Q: What surface of the target does the binder cover?

A: The target is NADH-quinone oxidoreductase subunit C from Desulfurobacteriaceae. The 64-residue minibinder lays two helices across strands bearing both nonpolar and charged side chains, a neighbouring helical stretch and nearby loops.

Q: The target sequence is: MRYVAPELVEKLKRTFPEAIESVEEFRGEVTVTVKKEFLLEFMRFLKVDKDFQMDMLVDVTAVDYPENEPRFVVVYHLRSLSKRHNLRVKCWAEGEEVPSVVDIWKTAEWTEREVYEMFGVRFTGRKLRKLLLPQKYPYFPLRKDFPLEGYEEPCEVWDWE

The starting binder is: HPILDKLDEIELALLKAHVALEKLLEIYDKYGKEPPRDTYILFLAIRSGIDAVDRMQQAVEDAQ

In silico complex, binder last:
């Protein structure tokens, strides 16, 4: 499945002249980086606009740049079944948080929780609980400063419910 | 390319399953019910399948 065509990239730039921080193309892959304060408006547009029809959020991930401020970028992998195109969206997590997209794509329920428990990035505007790790687990295993051997696990972290 | 044609068919099936899962989650949400744990298992299986197809498509393209 290919990425959105160049004319659709130009449509995004015209529609969101203040929201888009950058557009990158690499080997035909298109990535749009969007300012945090415009993320929800931008993502709703991608879901509903007749030319985009992004009906699938296949995955949500994050990349850790330990020396950066903001440190984390959240990466959204969008696809359209009807239009047969992809788009990657990035949003820098200012204050280690971004607004939740769970009201736009319900599968974000799990992928946002995966990012939260692995990186510590919070998703605002929803109830947020760790998915696989204990709620009181104090570490984020996919941060680059997490030791390869891990940490010794305190007994009080493993909730028994 | 016959391999890529079949991978495109598999991709389409997985994407249709993802859309159906999204709709299933909307149904649970509409009735105020938490989705069963197996809906997450379905999501993991579909995502893993999409990732595998993407890797296979890339490998075929790189060999050309």
């Amino acid at each position: 499945m290919r990425y959105v065509a160049p004319e659709l990239v130009e449509k995004l730039k015209r529609t969101f002249p203040e929201a888009i921080e950058s557009v990158e193309e690499f080997r035909g892959e298109v990535t749009v980086t969007v300012k945090k304060e415009f993320l929800l408006e931008f993502m709703r547009f991608l879901k509903v606009d007749k030319d985009f029809q992004m009906d699938m959020l296949v995955d949500v991930t994050a990349v850790d740049y330990p020396e950066n401020e903001p440190r984390f970028v959240v990466v959204y992998h969008l696809r359209s079944l009807s239009k047969r195109h992809n788009l990657r969206v990035k949003c820098w997590a200012e204050g280690e948080e971004v607004p939740s997209v769970v009201d736009i794509w319900k599968t974000a329920e799990w992928t946002e929780r995966e990012v939260y428990e692995m990186f510590g990035v919070r998703f605002t505007g929803r109830k947020l609980r760790k998915l696989l790790l204990p709620q009181k687990y104090p570490y984020f295993p996919l941060r680059k400063d997490f030791p390869l051997e891990g940490y010794e696990e305190p007994c009080e972290v493993w909730d028994w419910e | 390319h016959p391999i890529l044609d079949k991978l495109d068919e598999i991709e389409l099936a997985l994407l249709k399953a993802h859309v159906a899962l999204e709709k299933l989650l909307e149904i649970y949400d509409k009735y105020g019910k938490e989705p069963p744990r197996d809906t997450y298992i379905l999501f993991l299986a579909i995502r893993s399948g999409i990732d595998a197809v993407d890797r296979m498509q890339q490998a075929v393209e790189d060999a050309q």

How are the structures and outcomes known?

A: Every structure and every shift in binding is a computed prediction, unconfirmed by measurement.

Q: In the first round, which way does D29S move affinity?

A: Neither way, by prediction. Binder Asp29, on the first helix, forms a salt bridge with target Lys106, which serine hardly reaches. That bridge seems dispensable, and the starting design remains the current lead.

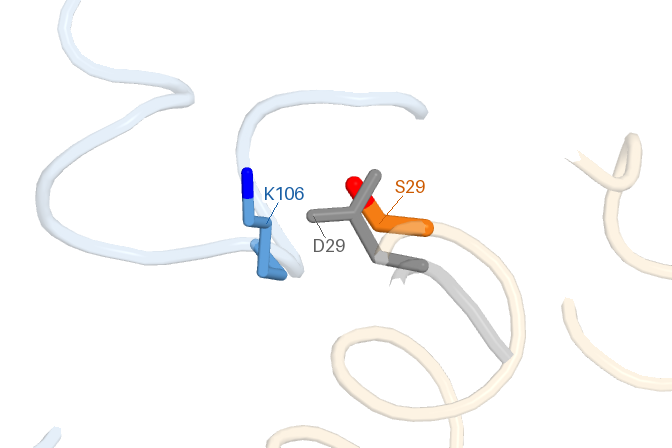
D29S beside target Lys106, with the old side chain gray, the new one orange and target residues blue. Throughout, dashed lines are the polar contacts of just the one model drawn; the text follows the consensus of the predictions, so the two can differ.

Q: Is E22F expected to keep, gain or lose binding?

A: It is likely to lose a great deal. Binder Glu22 rests against target Trp105 and Lys106 and hydrogen-bonds to the backbone of Lys106 and Thr107. Phenylalanine meets target Thr107 and Trp110 instead, but cannot make those bonds, which probably explains the loss.

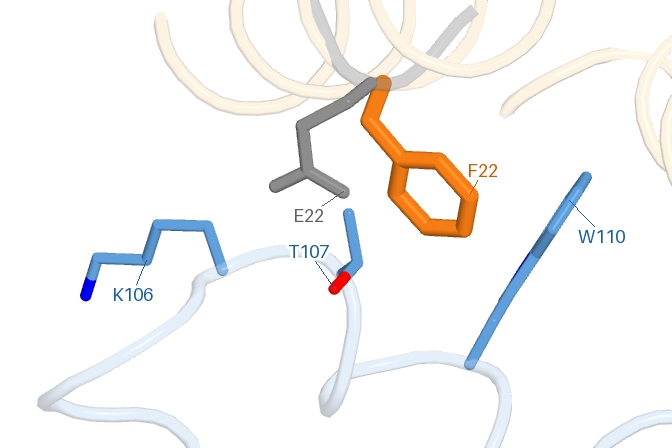
E22F, with the old binder laid onto the new pose, near target Lys106, Thr107 and Trp110.

Q: Does F43R make the binder less effective?

A: Yes, far less in the prediction. Binder Phe43, on the second helix, lies against target Thr107, Trp110 and Thr111. Arginine keeps the latter two and forms salt bridges with target Asp59 and Glu114, yet binder Leu12, Leu15 and Lys16 lose contacts. It may compete with binder Arg47 for those acids and shift the binder.

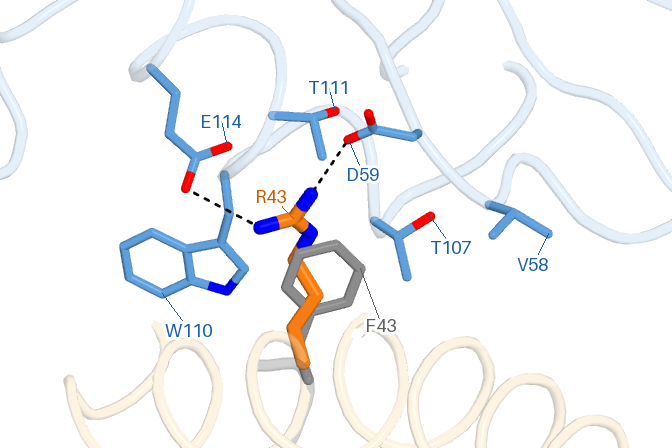
F43R among target Asp59, Thr107, Trp110, Thr111 and Glu114.

Q: After D51F, how does the binder compare with the current lead?

A: It is predicted to bind better. Binder Asp51, on the second helix, has no stable partner, whereas phenylalanine settles against target Val58 and Asp59. Added nonpolar contact and the removal of a negative charge near Asp59 may both help. D51F is carried forward.

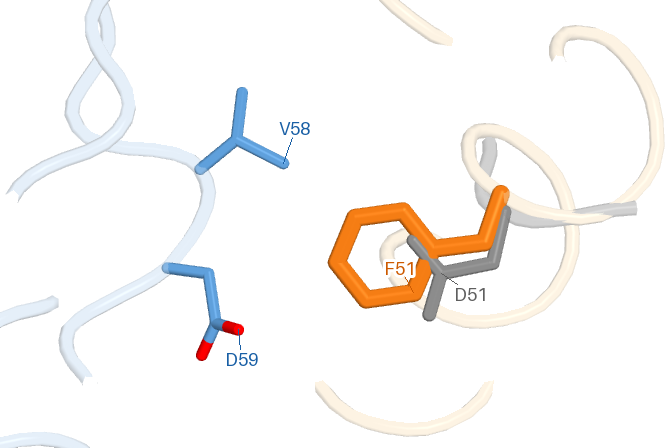
D51F beside target Val58 and Asp59.

Q: Would D29Q disrupt binding?

A: No, predicted binding looks undisturbed. A hydrogen bond replaces the salt bridge to target Lys106, again suggesting that binder position 29 needs no charge. The current lead keeps Asp29.

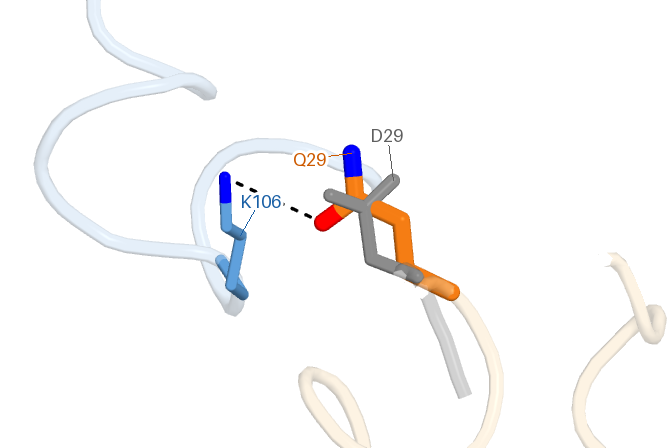
D29Q beside target Lys106.

Q: In which direction does R47E shift affinity?

A: Sharply downward, by prediction. Binder Arg47 touches target Val58 and pairs with both Asp59 and Glu114. Glutamate gives up those bridges and puts a like charge near Asp59, while binder Tyr40 loses its hydrogen bond to Glu114. This acidic patch appears to need a positive partner.

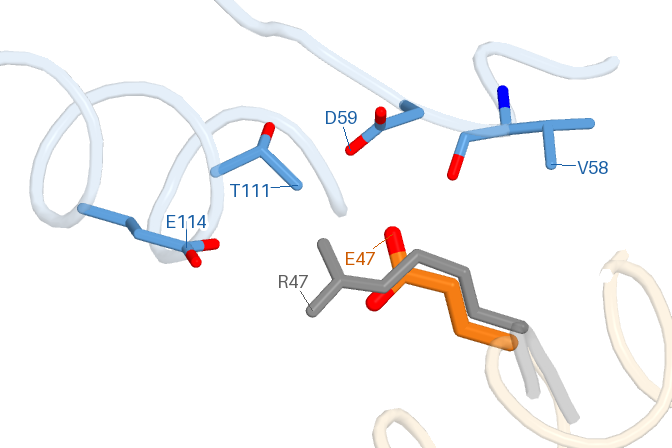
R47E near target Val58, Asp59, Thr111 and Glu114.

Q: Should F43S keep, gain or lose binding?

A: It is likely to keep it. Serine only grazes target Trp110, but binder Leu21, Glu26 and Pro35 pick up contacts that may compensate. The ring thus seems dispensable, pointing to arginine itself as the trouble in F43R. The current lead retains Phe43.

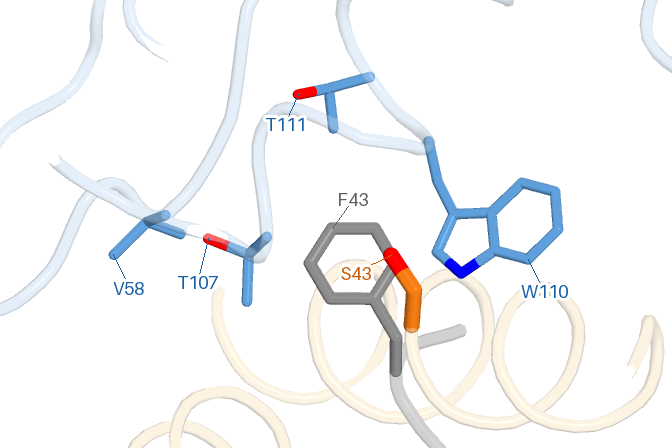
F43S near target Thr107, Trp110 and Thr111.

Q: Is the binder less effective with T39S?

A: No, it is modelled as equally effective. Both side chains touch target Trp110 from the second helix, so threonine's extra methyl group apparently adds little. The substitution is not adopted.

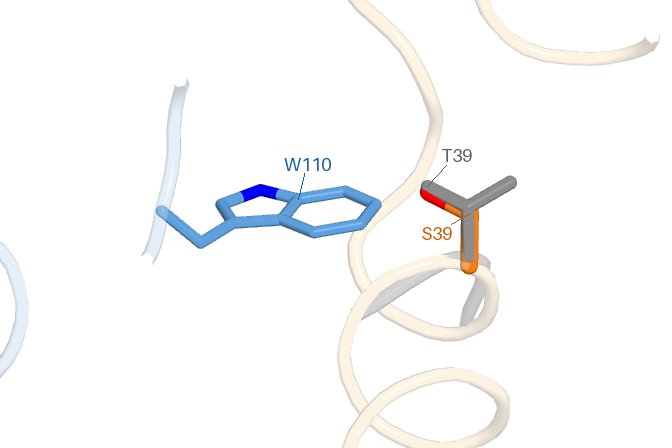
T39S beside target Trp110.

Q: How does L12Q compare with the current lead?

A: It is expected to bind comparably. Binder Leu12 only brushes target Leu81 and Arg84. Glutamine makes fuller contact with Arg84 to no evident benefit, suggesting a peripheral position. Leucine stays.

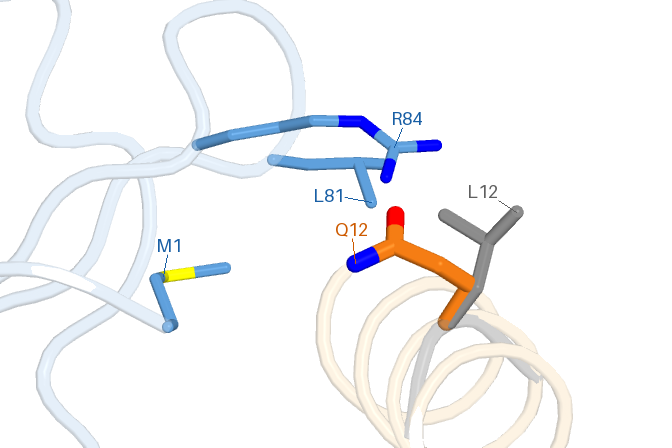
L12Q near target Met1, Leu81 and Arg84.

Q: Does L15F disturb binding?

A: No, computed binding holds steady. Binder Leu15 lies against target Met1 and Met56. Phenylalanine keeps Met56 and exchanges Met1 for Arg79 and Leu81, seemingly an even trade. The current lead is unchanged.

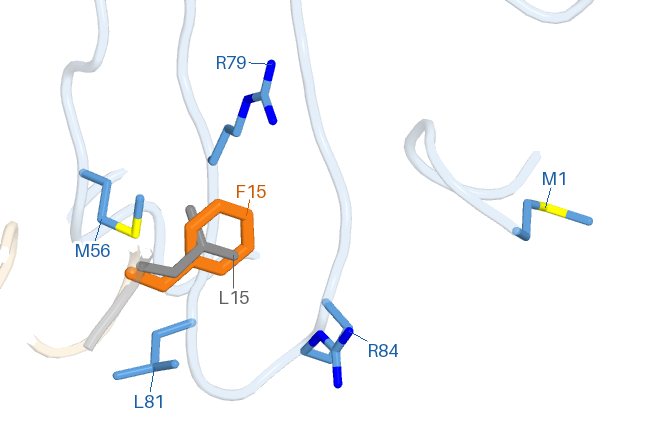
L15F among target Met1, Met56, Arg79 and Leu81.

Q: Where does I50Y send affinity?

A: Downward, by prediction. Binder Ile50, on the second helix, sits against target Val58. Tyrosine also reaches target Met1, Met56 and Arg79 and hydrogen-bonds to Asn86. However, binder His18 loses its bond to the backbone of target Leu57, and binder Val19 leaves target Leu81. The bulky ring may unsettle the first helix.

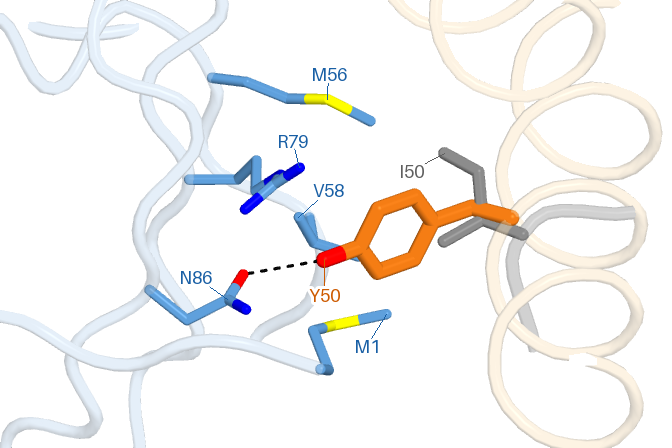
I50Y among target Met1, Met56, Val58, Arg79 and Asn86.

Q: Is I50S likely to keep, gain or lose binding?

A: It is predicted to lose binding. Serine scarcely reaches target Arg79, binder positions 50 and 51 both let go of target Val58, and binder Glu11 loses its bridge to Arg79. Together, these two rounds suggest that a medium-sized nonpolar side chain fits here.

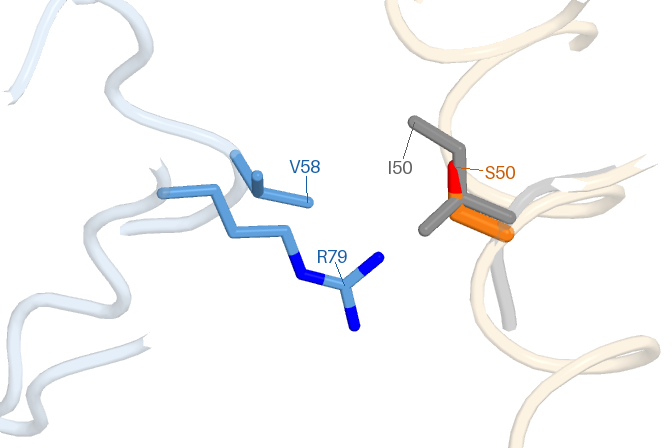
I50S near target Val58 and Arg79.

Q: Does H18N leave the binder less effective?

A: Yes, in the prediction. Binder His18, on the first helix, touches target Met56 and Thr107 and hydrogen-bonds to the Leu57 backbone. Asparagine retains only Met56, and is probably too small to span the site.

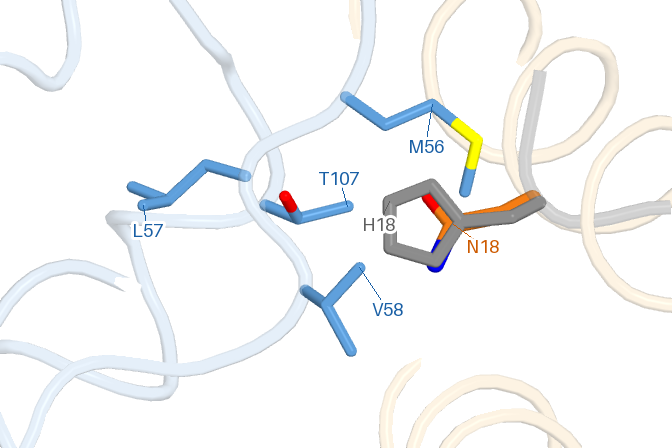
H18N near target Met56, Leu57, Val58 and Thr107.

Q: Following E11K, how does binding compare with the current lead?

A: It is computed to be weaker. Binder Glu11 forms salt bridges with target Arg79 and Arg84. Lysine forfeits both and brings a positive charge near Arg79, where it is presumably repelled.

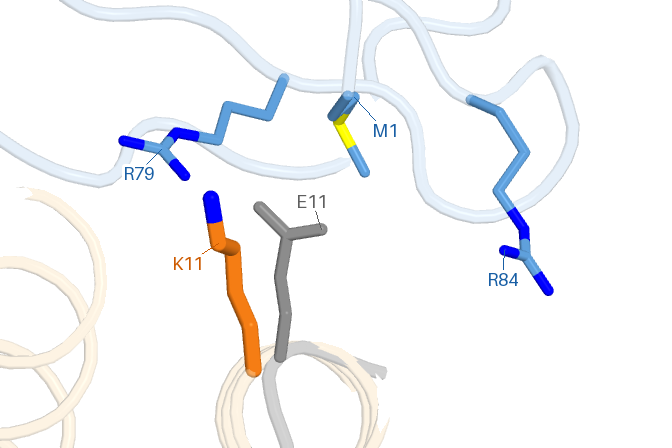
E11K near target Met1, Arg79 and Arg84.

Q: Would H18F disrupt binding?

A: No, it is predicted to enhance it. Phenylalanine gives up histidine's backbone hydrogen bond but nestles against target Met56, Leu57, Val58 and Thr107. Filling this largely nonpolar site seems worth more than the bond. H18F joins D51F in the current lead.

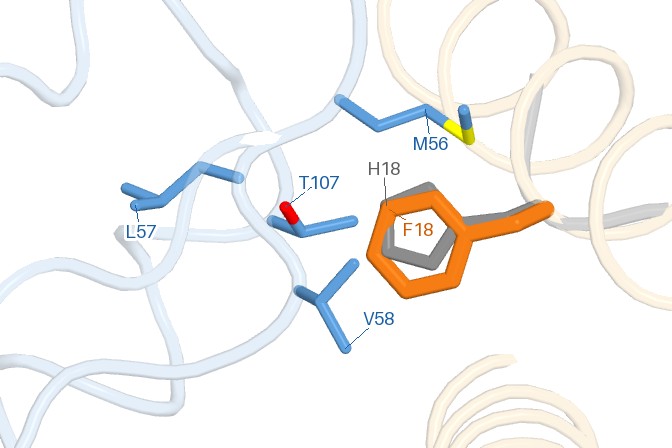
H18F near target Met56, Leu57, Val58 and Thr107.

Q: Which way does K16R shift affinity?

A: Neither; it is expected to stay level. Lysine and arginine both lean on target Leu81, plausibly through their similar hydrocarbon stems. The binder keeps Lys16.

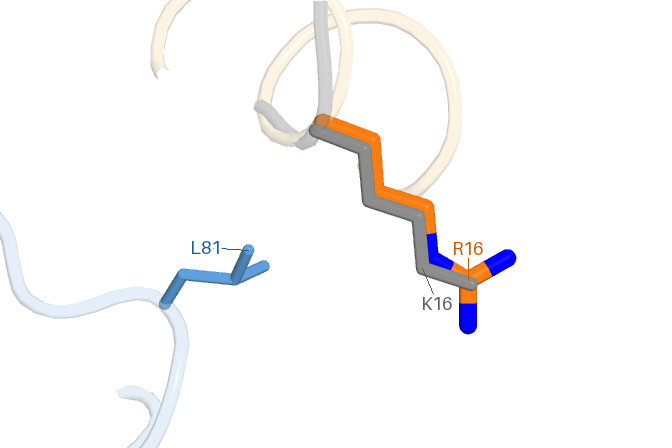
K16R beside target Leu81.

Q: Does L15D keep, gain or lose binding?

A: It is predicted to gain. Aspartate gives up leucine's contact with target Met1, still touches Met56, and forms salt bridges with Arg79 and Arg84. Binder Glu11 also gains a bridge to Arg84, although binder Ile50 slips off target Val58. Since phenylalanine here makes no clear difference, charge probably matters more than bulk. L15D is carried forward.

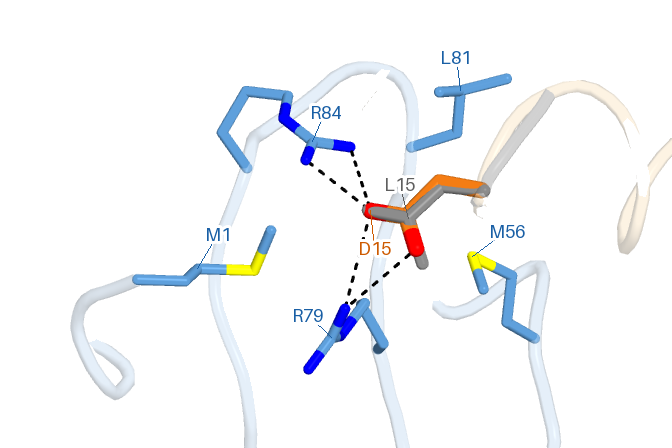
L15D among target Met1, Met56, Arg79 and Arg84.

Q: Does F18R render the binder less effective?

A: Yes, much less, by prediction. Of phenylalanine's target partners, arginine keeps only Met56, while adding a hydrogen bond to the Asp55 backbone. Binder Asp15 also loses both salt bridges. A long, charged side chain seems ill suited to this nonpolar site, and Phe18 stays.

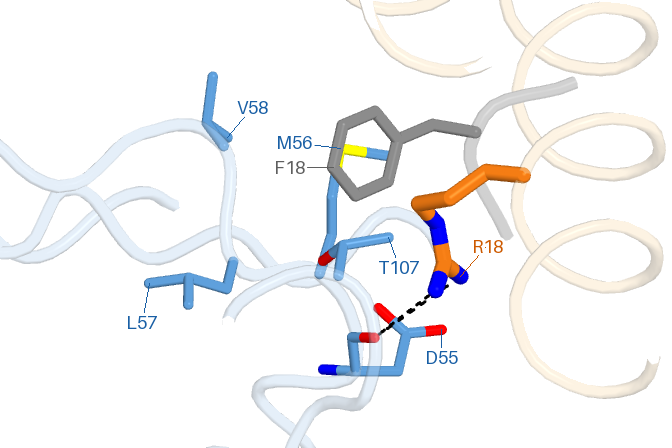
F18R near target Asp55, Met56, Leu57, Val58 and Thr107.

Q: Which design is best overall?

A: L15D/H18F/D51F, which is predicted to bind far better than the start and has a confidently modelled interface.

Its sequence is: HPILDKLDEIELALDKAFVALEKLLEIYDKYGKEPPRDTYILFLAIRSGIFAVDRMQQAVEDAQ

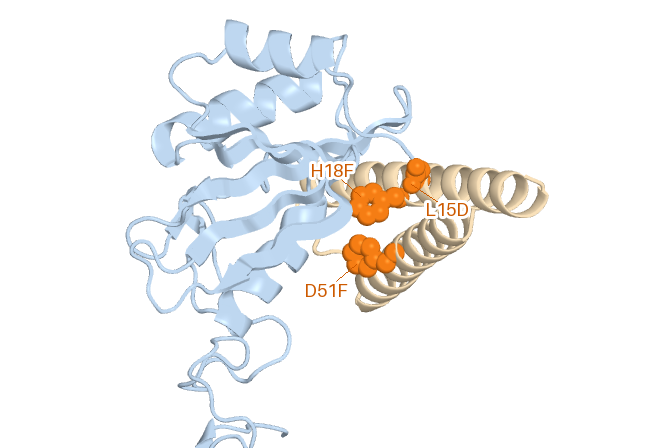
The final complex, with the target pale blue, the binder pale orange and the L15D/H18F/D51F side chains as orange spheres.

Q: What does this target want from a binder?

A: The predictions favor nonpolar contact flanked by matched charges. That means phenylalanine at binder position 18, against target Met56, Leu57, Val58 and Thr107, another at binder position 51, and a moderate side chain such as isoleucine at 50. Acids at binder positions 11 and 15 suit target Arg79 and Arg84, while binder Arg47 suits target Asp59 and Glu114. Binder Glu22 supplies hydrogen bonds to the backbone of target Lys106 and Thr107.

Binder positions 12, 16, 29 and 39 tolerate the substitutions tried, and 43 accepts serine. The predictions disfavor reversing the charge at 11 or 47, arginine at 18 or 43, asparagine at 18, phenylalanine at 22, and either tyrosine or serine at 50.